# Changing a minibinder against a bacterial GIY-YIG nuclease

The target was a bacterial GIY-YIG nuclease family protein.

Target sequence: MNDRKDLIRAYKETVQPAGIYVVRNTAEGKLLLGASRNLPAGLNSQRAQLRFGGHRNHSLQADWNRLGEDAFTIEVYEELKPAAGSREVRQEDLEALLALLVADLRPWDERGYHTPPRPQP

Starting binder sequence: SVIEAAEEFLEAAKKLRGPEDAEILRRRAEKFKGEDWSRYSKSIQAKARSFVPDAEVIINILLAGNPKLTRKLLKVFIQQMSAFLEELRAAQ

Every structure and binding effect described here was predicted by computer, not measured.

## 1. p.Val57Arg/p.Ile58Phe

Predicted affinity fell sharply with p.Val57Arg/p.Ile58Phe. In the binder's third helix, Val57 had nestled among target Leu80, Asp93, Ala96 and Leu97, while Ile58 met target Leu100. The variant could not be placed reliably, perhaps because a long, charged arginine and a bulky ring fitted this largely nonpolar patch poorly.

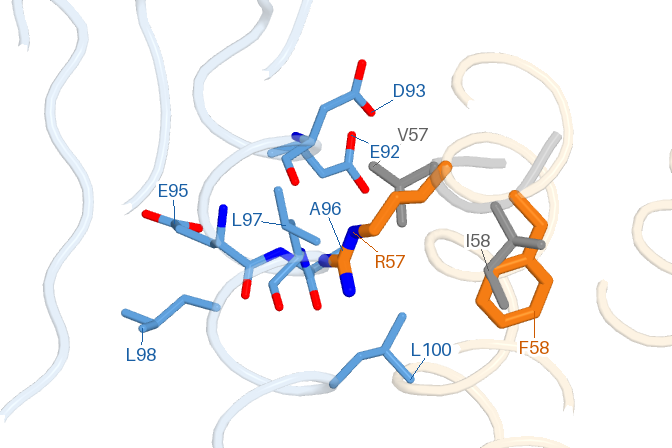
The p.Val57Arg/p.Ile58Phe variant overlaid on the earlier pose, with old side chains gray, new ones orange and target residues, including Leu97 and Leu100, blue. Dashes in these pictures mark polar contacts in a single prediction; the discussion ignores those that don't recur across predictions.

## 2. p.Pro53Phe/p.Gln80Ser

The pair p.Pro53Phe/p.Gln80Ser ranked far below the starting design. Binder Pro53 had rested against target Glu92, and binder Gln80 had grazed target Leu100 and Ala103. No trustworthy complex emerged to show whether the added ring or the shortened polar side chain mattered more.

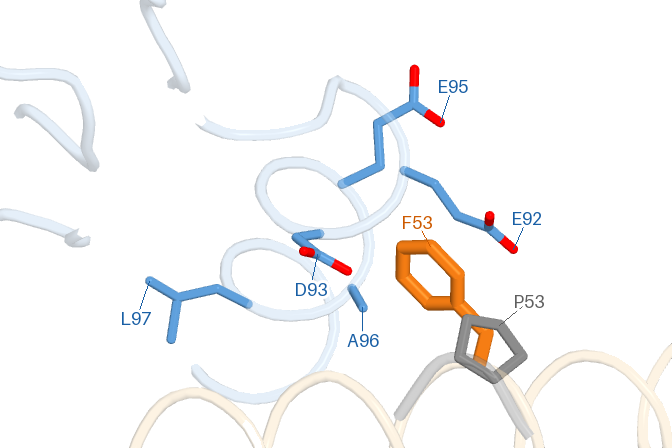
The p.Pro53Phe change overlaid on the earlier pose, near target Glu92 and Ala96.

## 3. p.Val76Pro

With p.Val76Pro, the design was expected to be a much weaker binder. Val76, in the binder's fourth helix, had touched target Leu100 and Asp104. Proline lacks the backbone hydrogen that helical bonding needs, so a distorted helix may explain why the variant found no convincing position.

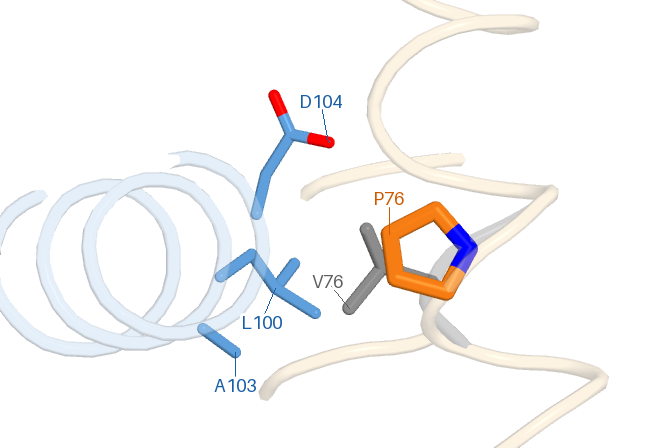
The p.Val76Pro change overlaid on the earlier pose, beside target Leu100, Ala103 and Asp104.

## 4. p.Leu69Phe

A steep fall in predicted affinity followed p.Leu69Phe. Leu69, also in the binder's fourth helix, had leaned against target Glu78. Phenylalanine kept the position hydrophobic but made it bulkier and flatter. Its placement was too uncertain for contacts to explain the loss.

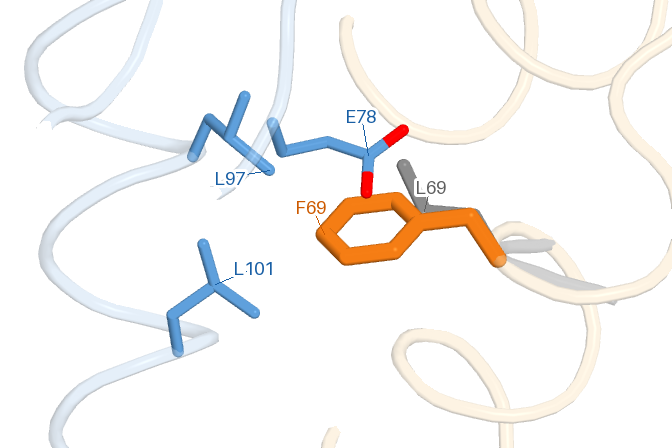
The p.Leu69Phe change overlaid on the earlier pose, with target Glu78, Leu97 and Leu101.

## 5. p.Pro53Ala

The change p.Pro53Ala ranked far lower, leaving the starting sequence as the working design. Alanine removed the ring that had met target Glu92, and no dependable binding arrangement was found. Proline's shape or rigidity may have mattered in this version of the binder.

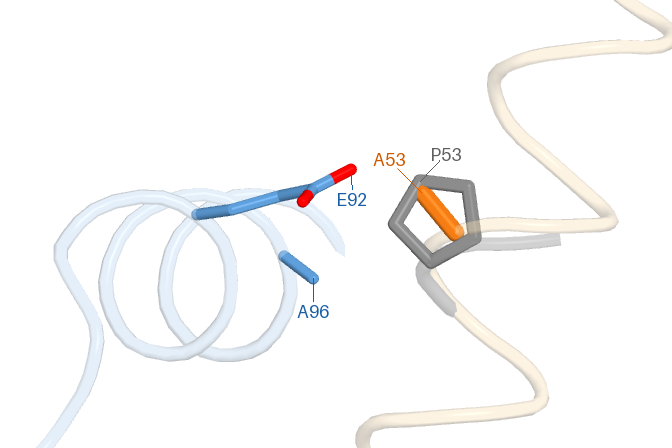
The p.Pro53Ala change overlaid on the earlier pose, beside target Glu92 and Ala96.

## 6. p.Ser50Ala/p.Ala64Gln

Predicted affinity rose with p.Ser50Ala/p.Ala64Gln, and both changes entered the working design. Neither of these third-helix positions had made steady contact with the target, and Ala50 still made none. The longer Gln64, however, lay against target Lys81 and hydrogen-bonded to the backbone of target Lys81 and Pro82.

Loops often leave backbone groups free to pair with an amide, making glutamine the likelier contributor. Alanine also favors helices, though, and the two changes were not tested separately.

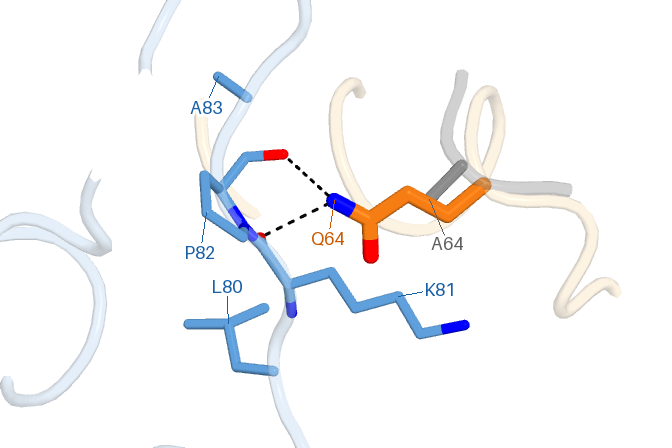
The p.Ala64Gln change beside target Leu80, Lys81, Pro82 and Ala83.

## 7. p.Val57Leu/p.Val76Lys

Against the new working design, p.Val57Leu/p.Val76Lys ranked far lower. Binder Val57 had fitted against target Leu80, Asp93 and Ala96, and binder Val76 against target Leu100 and Asp104. The variant had no reliable placement. Leucine may have crowded the first site, or lysine may have brought charge too near target Leu100.

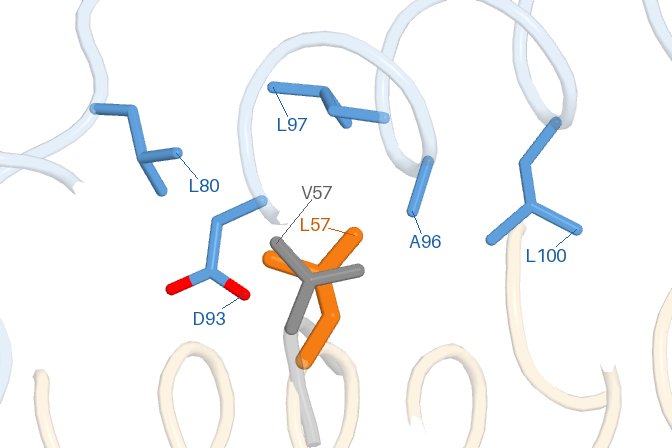
The p.Val57Leu change among target Leu80, Asp93, Ala96 and Leu97.

## 8. p.Lys47Arg/p.Ile58Lys

The step p.Lys47Arg/p.Ile58Lys was expected to give a much weaker binder. Binder Lys47 had only brushed target Gln120, whereas binder Ile58 had made hydrophobic contact with target Leu100. A charge beside that leucine seemed the likelier problem, but the modeled complex was too uncertain to confirm it.

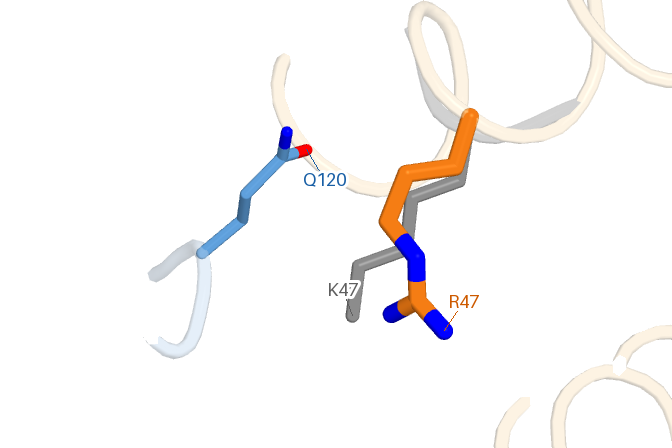
The p.Lys47Arg change overlaid on the earlier pose, near target Gln120.

## 9. p.Asp54Val

Predicted affinity dropped steeply with p.Asp54Val. Binder Asp54 had touched target Leu100, and valine kept that contact while adding target Ala96. Elsewhere, binder Asn66 gained a hydrogen bond to target Glu78, and binder Val57 lost target Leu80. Valine looked well matched to its nonpolar neighbors, and the contacts did not explain so large a fall.

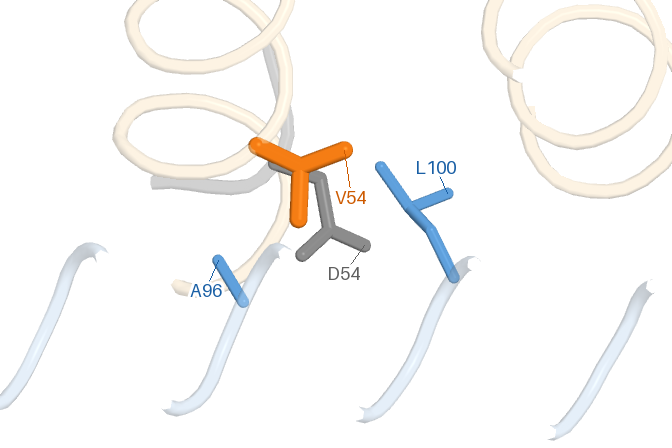
The p.Asp54Val change beside target Ala96 and Leu100.

## 10. p.Pro53Thr/p.Ile58Met

The ranking hardly moved with p.Pro53Thr/p.Ile58Met, and the pair was not kept. Threonine only skimmed target Arg90, Glu92, Asp93 and Ala96, and methionine met target Leu100 more lightly than isoleucine had. Binder Glu56 gained a salt bridge to target Arg90 but approached the like charge of target Asp93, so gains and losses may have canceled.

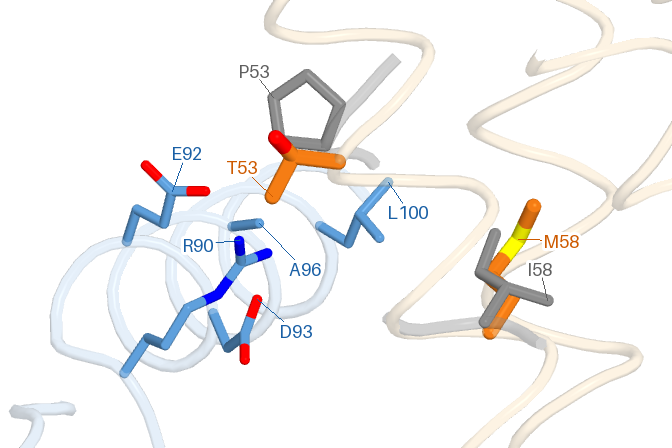
The p.Pro53Thr/p.Ile58Met changes with target Arg90, Glu92, Asp93, Ala96 and Leu100.

## 11. p.Leu69Gln

The design ranked lower with p.Leu69Gln. Glutamine hydrogen-bonded to target Glu78, where leucine had simply rested against it. Among other shifts, binder Gln64 traded its backbone bond with target Pro82 for one with Glu79, and binder Lys72 lost target Asp104. Polar groups give up water to bond with each other, so the new bond may not have repaid the lost packing.

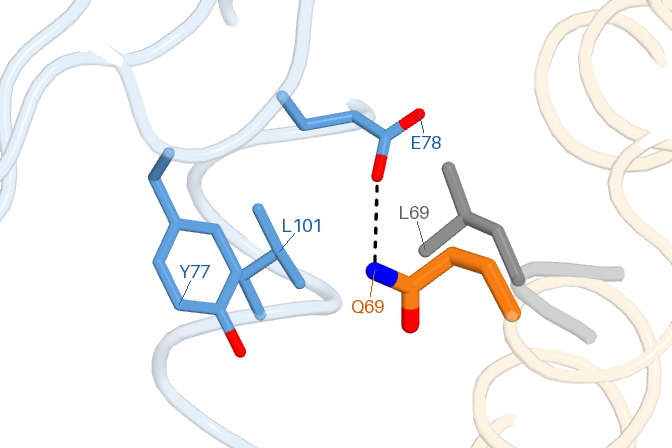
The p.Leu69Gln change near target Tyr77, Glu78 and Leu101.

## 12. p.Val57Phe/p.Gln64Ile

Combining p.Val57Phe/p.Gln64Ile sent predicted affinity far down, and no credible pose emerged. Isoleucine's side chain could not reproduce glutamine's hydrogen bonds to the target loop. Phenylalanine may also have been too large for valine's place beside target Leu80, Asp93 and Ala96.

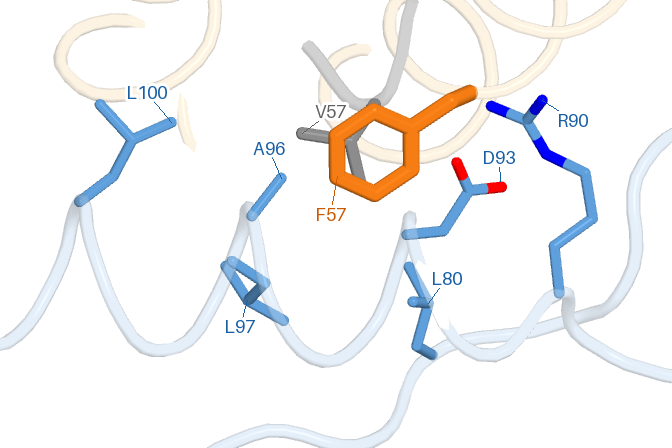
The p.Val57Phe change among target Leu80, Asp93, Ala96 and Leu97.

## 13. p.Pro53Lys/p.Leu63Glu

Predicted affinity held about level with p.Pro53Lys/p.Leu63Glu, so the working design stayed. Lysine kept proline's contact with target Glu92, reached Ala96 and formed a salt bridge with Asp93. Binder Glu63 grazed target Ala84, where leucine had had no steady partner. Lysine suited the acidic surroundings, but losses elsewhere, including binder Gln64's bond to target Pro82, may have offset that.

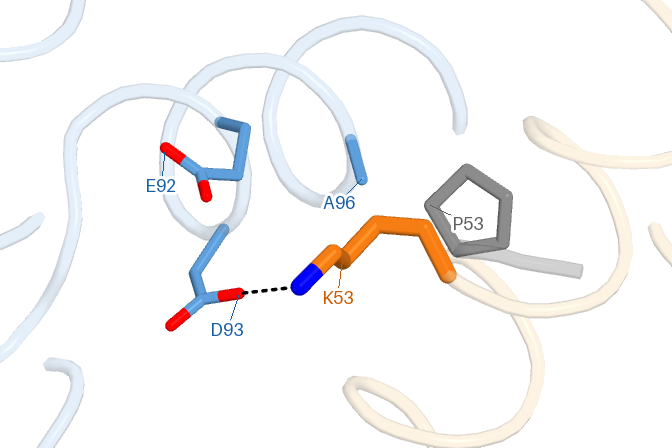
The p.Pro53Lys change beside target Glu92, Asp93 and Ala96.

## 14. p.Asp54Gln

With p.Asp54Gln, the design was expected to be a stronger binder, and the change was carried forward. Glutamine touched target Ala96 as well as Leu100. Binder Val57 exchanged target Leu80 and Ala96 for Leu97, binder Val76 gained target Ala103, and binder Gln64 stopped leaning on target Lys81 while keeping its hydrogen bonds.

Valine had also removed the charge and reached Ala96 in step 9, so neither feature was enough alone. Glutamine's flexibility, polar tip and greater ease in a helix may have made the difference.

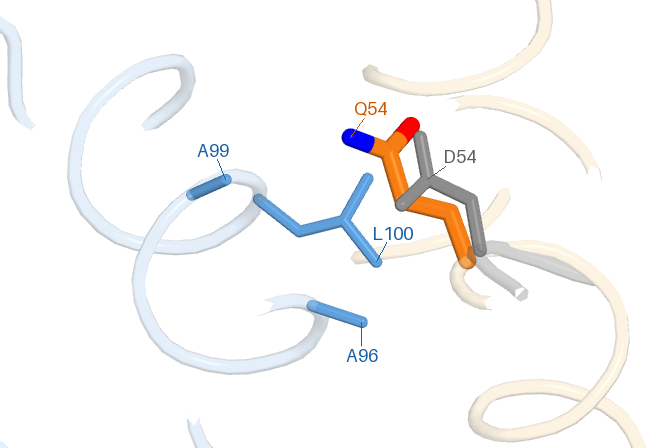
The p.Asp54Gln change beside target Ala96, Ala99 and Leu100.

## 15. p.Asn60Tyr/p.Gln64Glu

The pair p.Asn60Tyr/p.Gln64Glu ranked far below the updated working design. Both binder positions had faced the target loop, Asn60 touching its Ala83 and Gln64 bonding to its backbone. The variant's position was left unresolved. Charged glutamate cannot donate hydrogen bonds as glutamine does, and tyrosine may have crowded the loop.

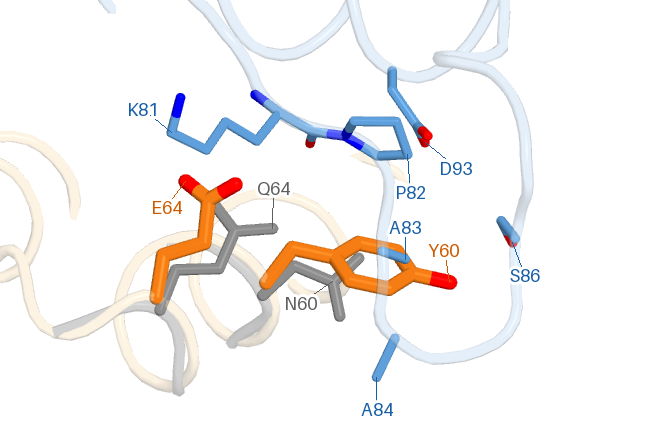
The p.Asn60Tyr/p.Gln64Glu variant overlaid on the earlier pose, near target Lys81, Pro82 and Ala83.

## 16. p.Ile3Val/p.Lys72Arg

After p.Ile3Val/p.Lys72Arg, predicted affinity was essentially unchanged, and neither change was kept. Binder position 3 made no lasting target contact either way. Arg72 retained lysine's contact with target Asp104, adding a salt bridge to it and a hydrogen bond to target Tyr77. Competition from water may have limited their value.

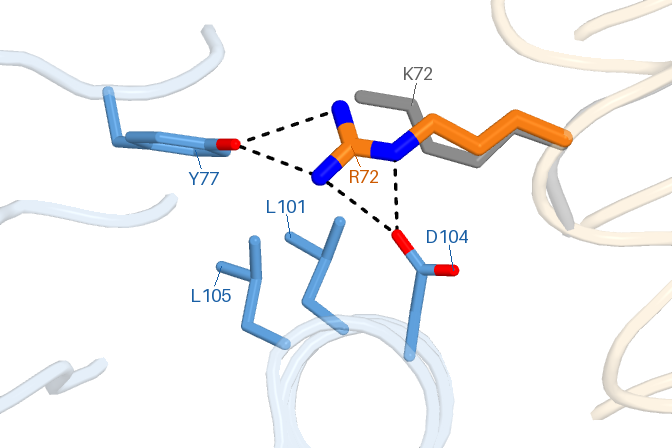
The p.Lys72Arg change near target Tyr77 and Asp104.

## 17. p.Leu69Phe/p.Lys72Arg

The combination p.Leu69Phe/p.Lys72Arg ranked about level with the working design and was not adopted. Binder Arg72 repeated its new bonds, while Phe69 kept target Glu78 and reached the hydrophobic Leu97 and Leu101. The same phenylalanine had fared very badly in step 4. Arginine or the changes adopted since may have made it tolerable, suggesting that its effect depended on the surrounding sequence.

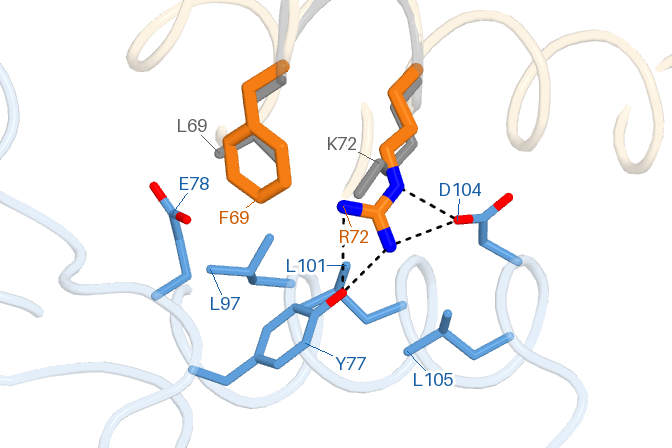
The p.Leu69Phe/p.Lys72Arg changes with target Tyr77, Glu78, Leu97, Leu101 and Asp104.

## 18. p.Pro53Trp/p.Gln54Lys

Predicted affinity fell with p.Pro53Trp/p.Gln54Lys. Both positions kept their target partners, Glu92 for tryptophan and Ala96 and Leu100 for lysine. Despite some gains elsewhere, binder Asn60, Gln64 and Lys72 lost their contacts with target Ala83, Pro82 and Asp104, respectively. The new side chains may have nudged the whole interface.

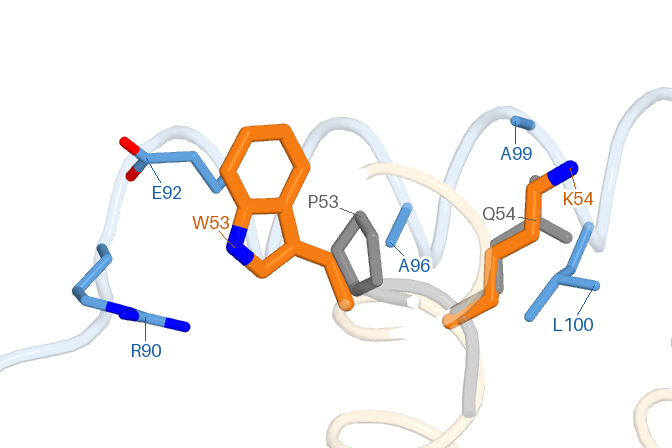
The p.Pro53Trp/p.Gln54Lys changes near target Arg90, Glu92, Ala96 and Leu100.

## What the predictions favored

The best design came from step 14. It carried p.Ser50Ala/p.Asp54Gln/p.Ala64Gln and ranked far above the start, with a confidently predicted interface.

Final binder sequence: SVIEAAEEFLEAAKKLRGPEDAEILRRRAEKFKGEDWSRYSKSIQAKARAFVPQAEVIINILLQGNPKLTRKLLKVFIQQMSAFLEELRAAQ

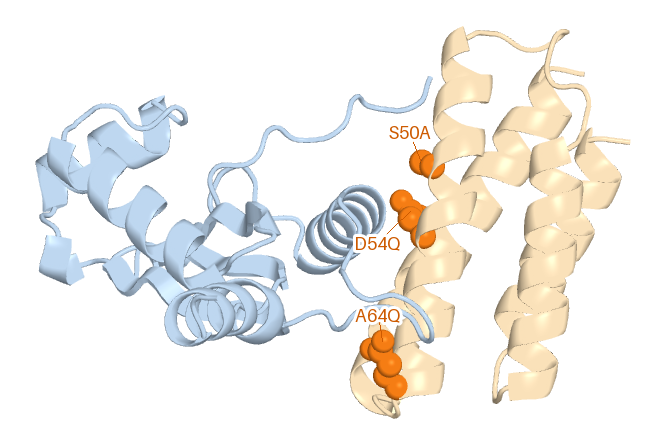
The final complex, with the target pale blue, the binder pale orange and side chains that differ from the start as orange spheres.

The predictions favored aliphatic side chains against the target's leucines: binder Val57 at Leu97, Ile58 at Leu100, Ile61 at Leu80, and Leu73 across Leu97, Leu100 and Leu101, although Ile61 and Leu73 were never varied. Around them, binder Pro53, Leu69 and Val76 met target Glu92, Glu78 and Asp104, respectively.

Neutral amides were favored at binder position 54, beside target Ala96 and Leu100, and apparently at 64, bonding to the target loop near binder Asn60. Lysine and arginine served about equally at binder position 72, and extra salt bridges brought no clear predicted gain.

The predictions argued against proline at binder position 76, valine at 54 and glutamine at 69, while other replacements at 53 and 69 gave mixed results. On the less certain evidence of paired changes, they also discouraged enlarging binder Val57, putting lysine at 58 or 76, and giving up the amide of Gln64.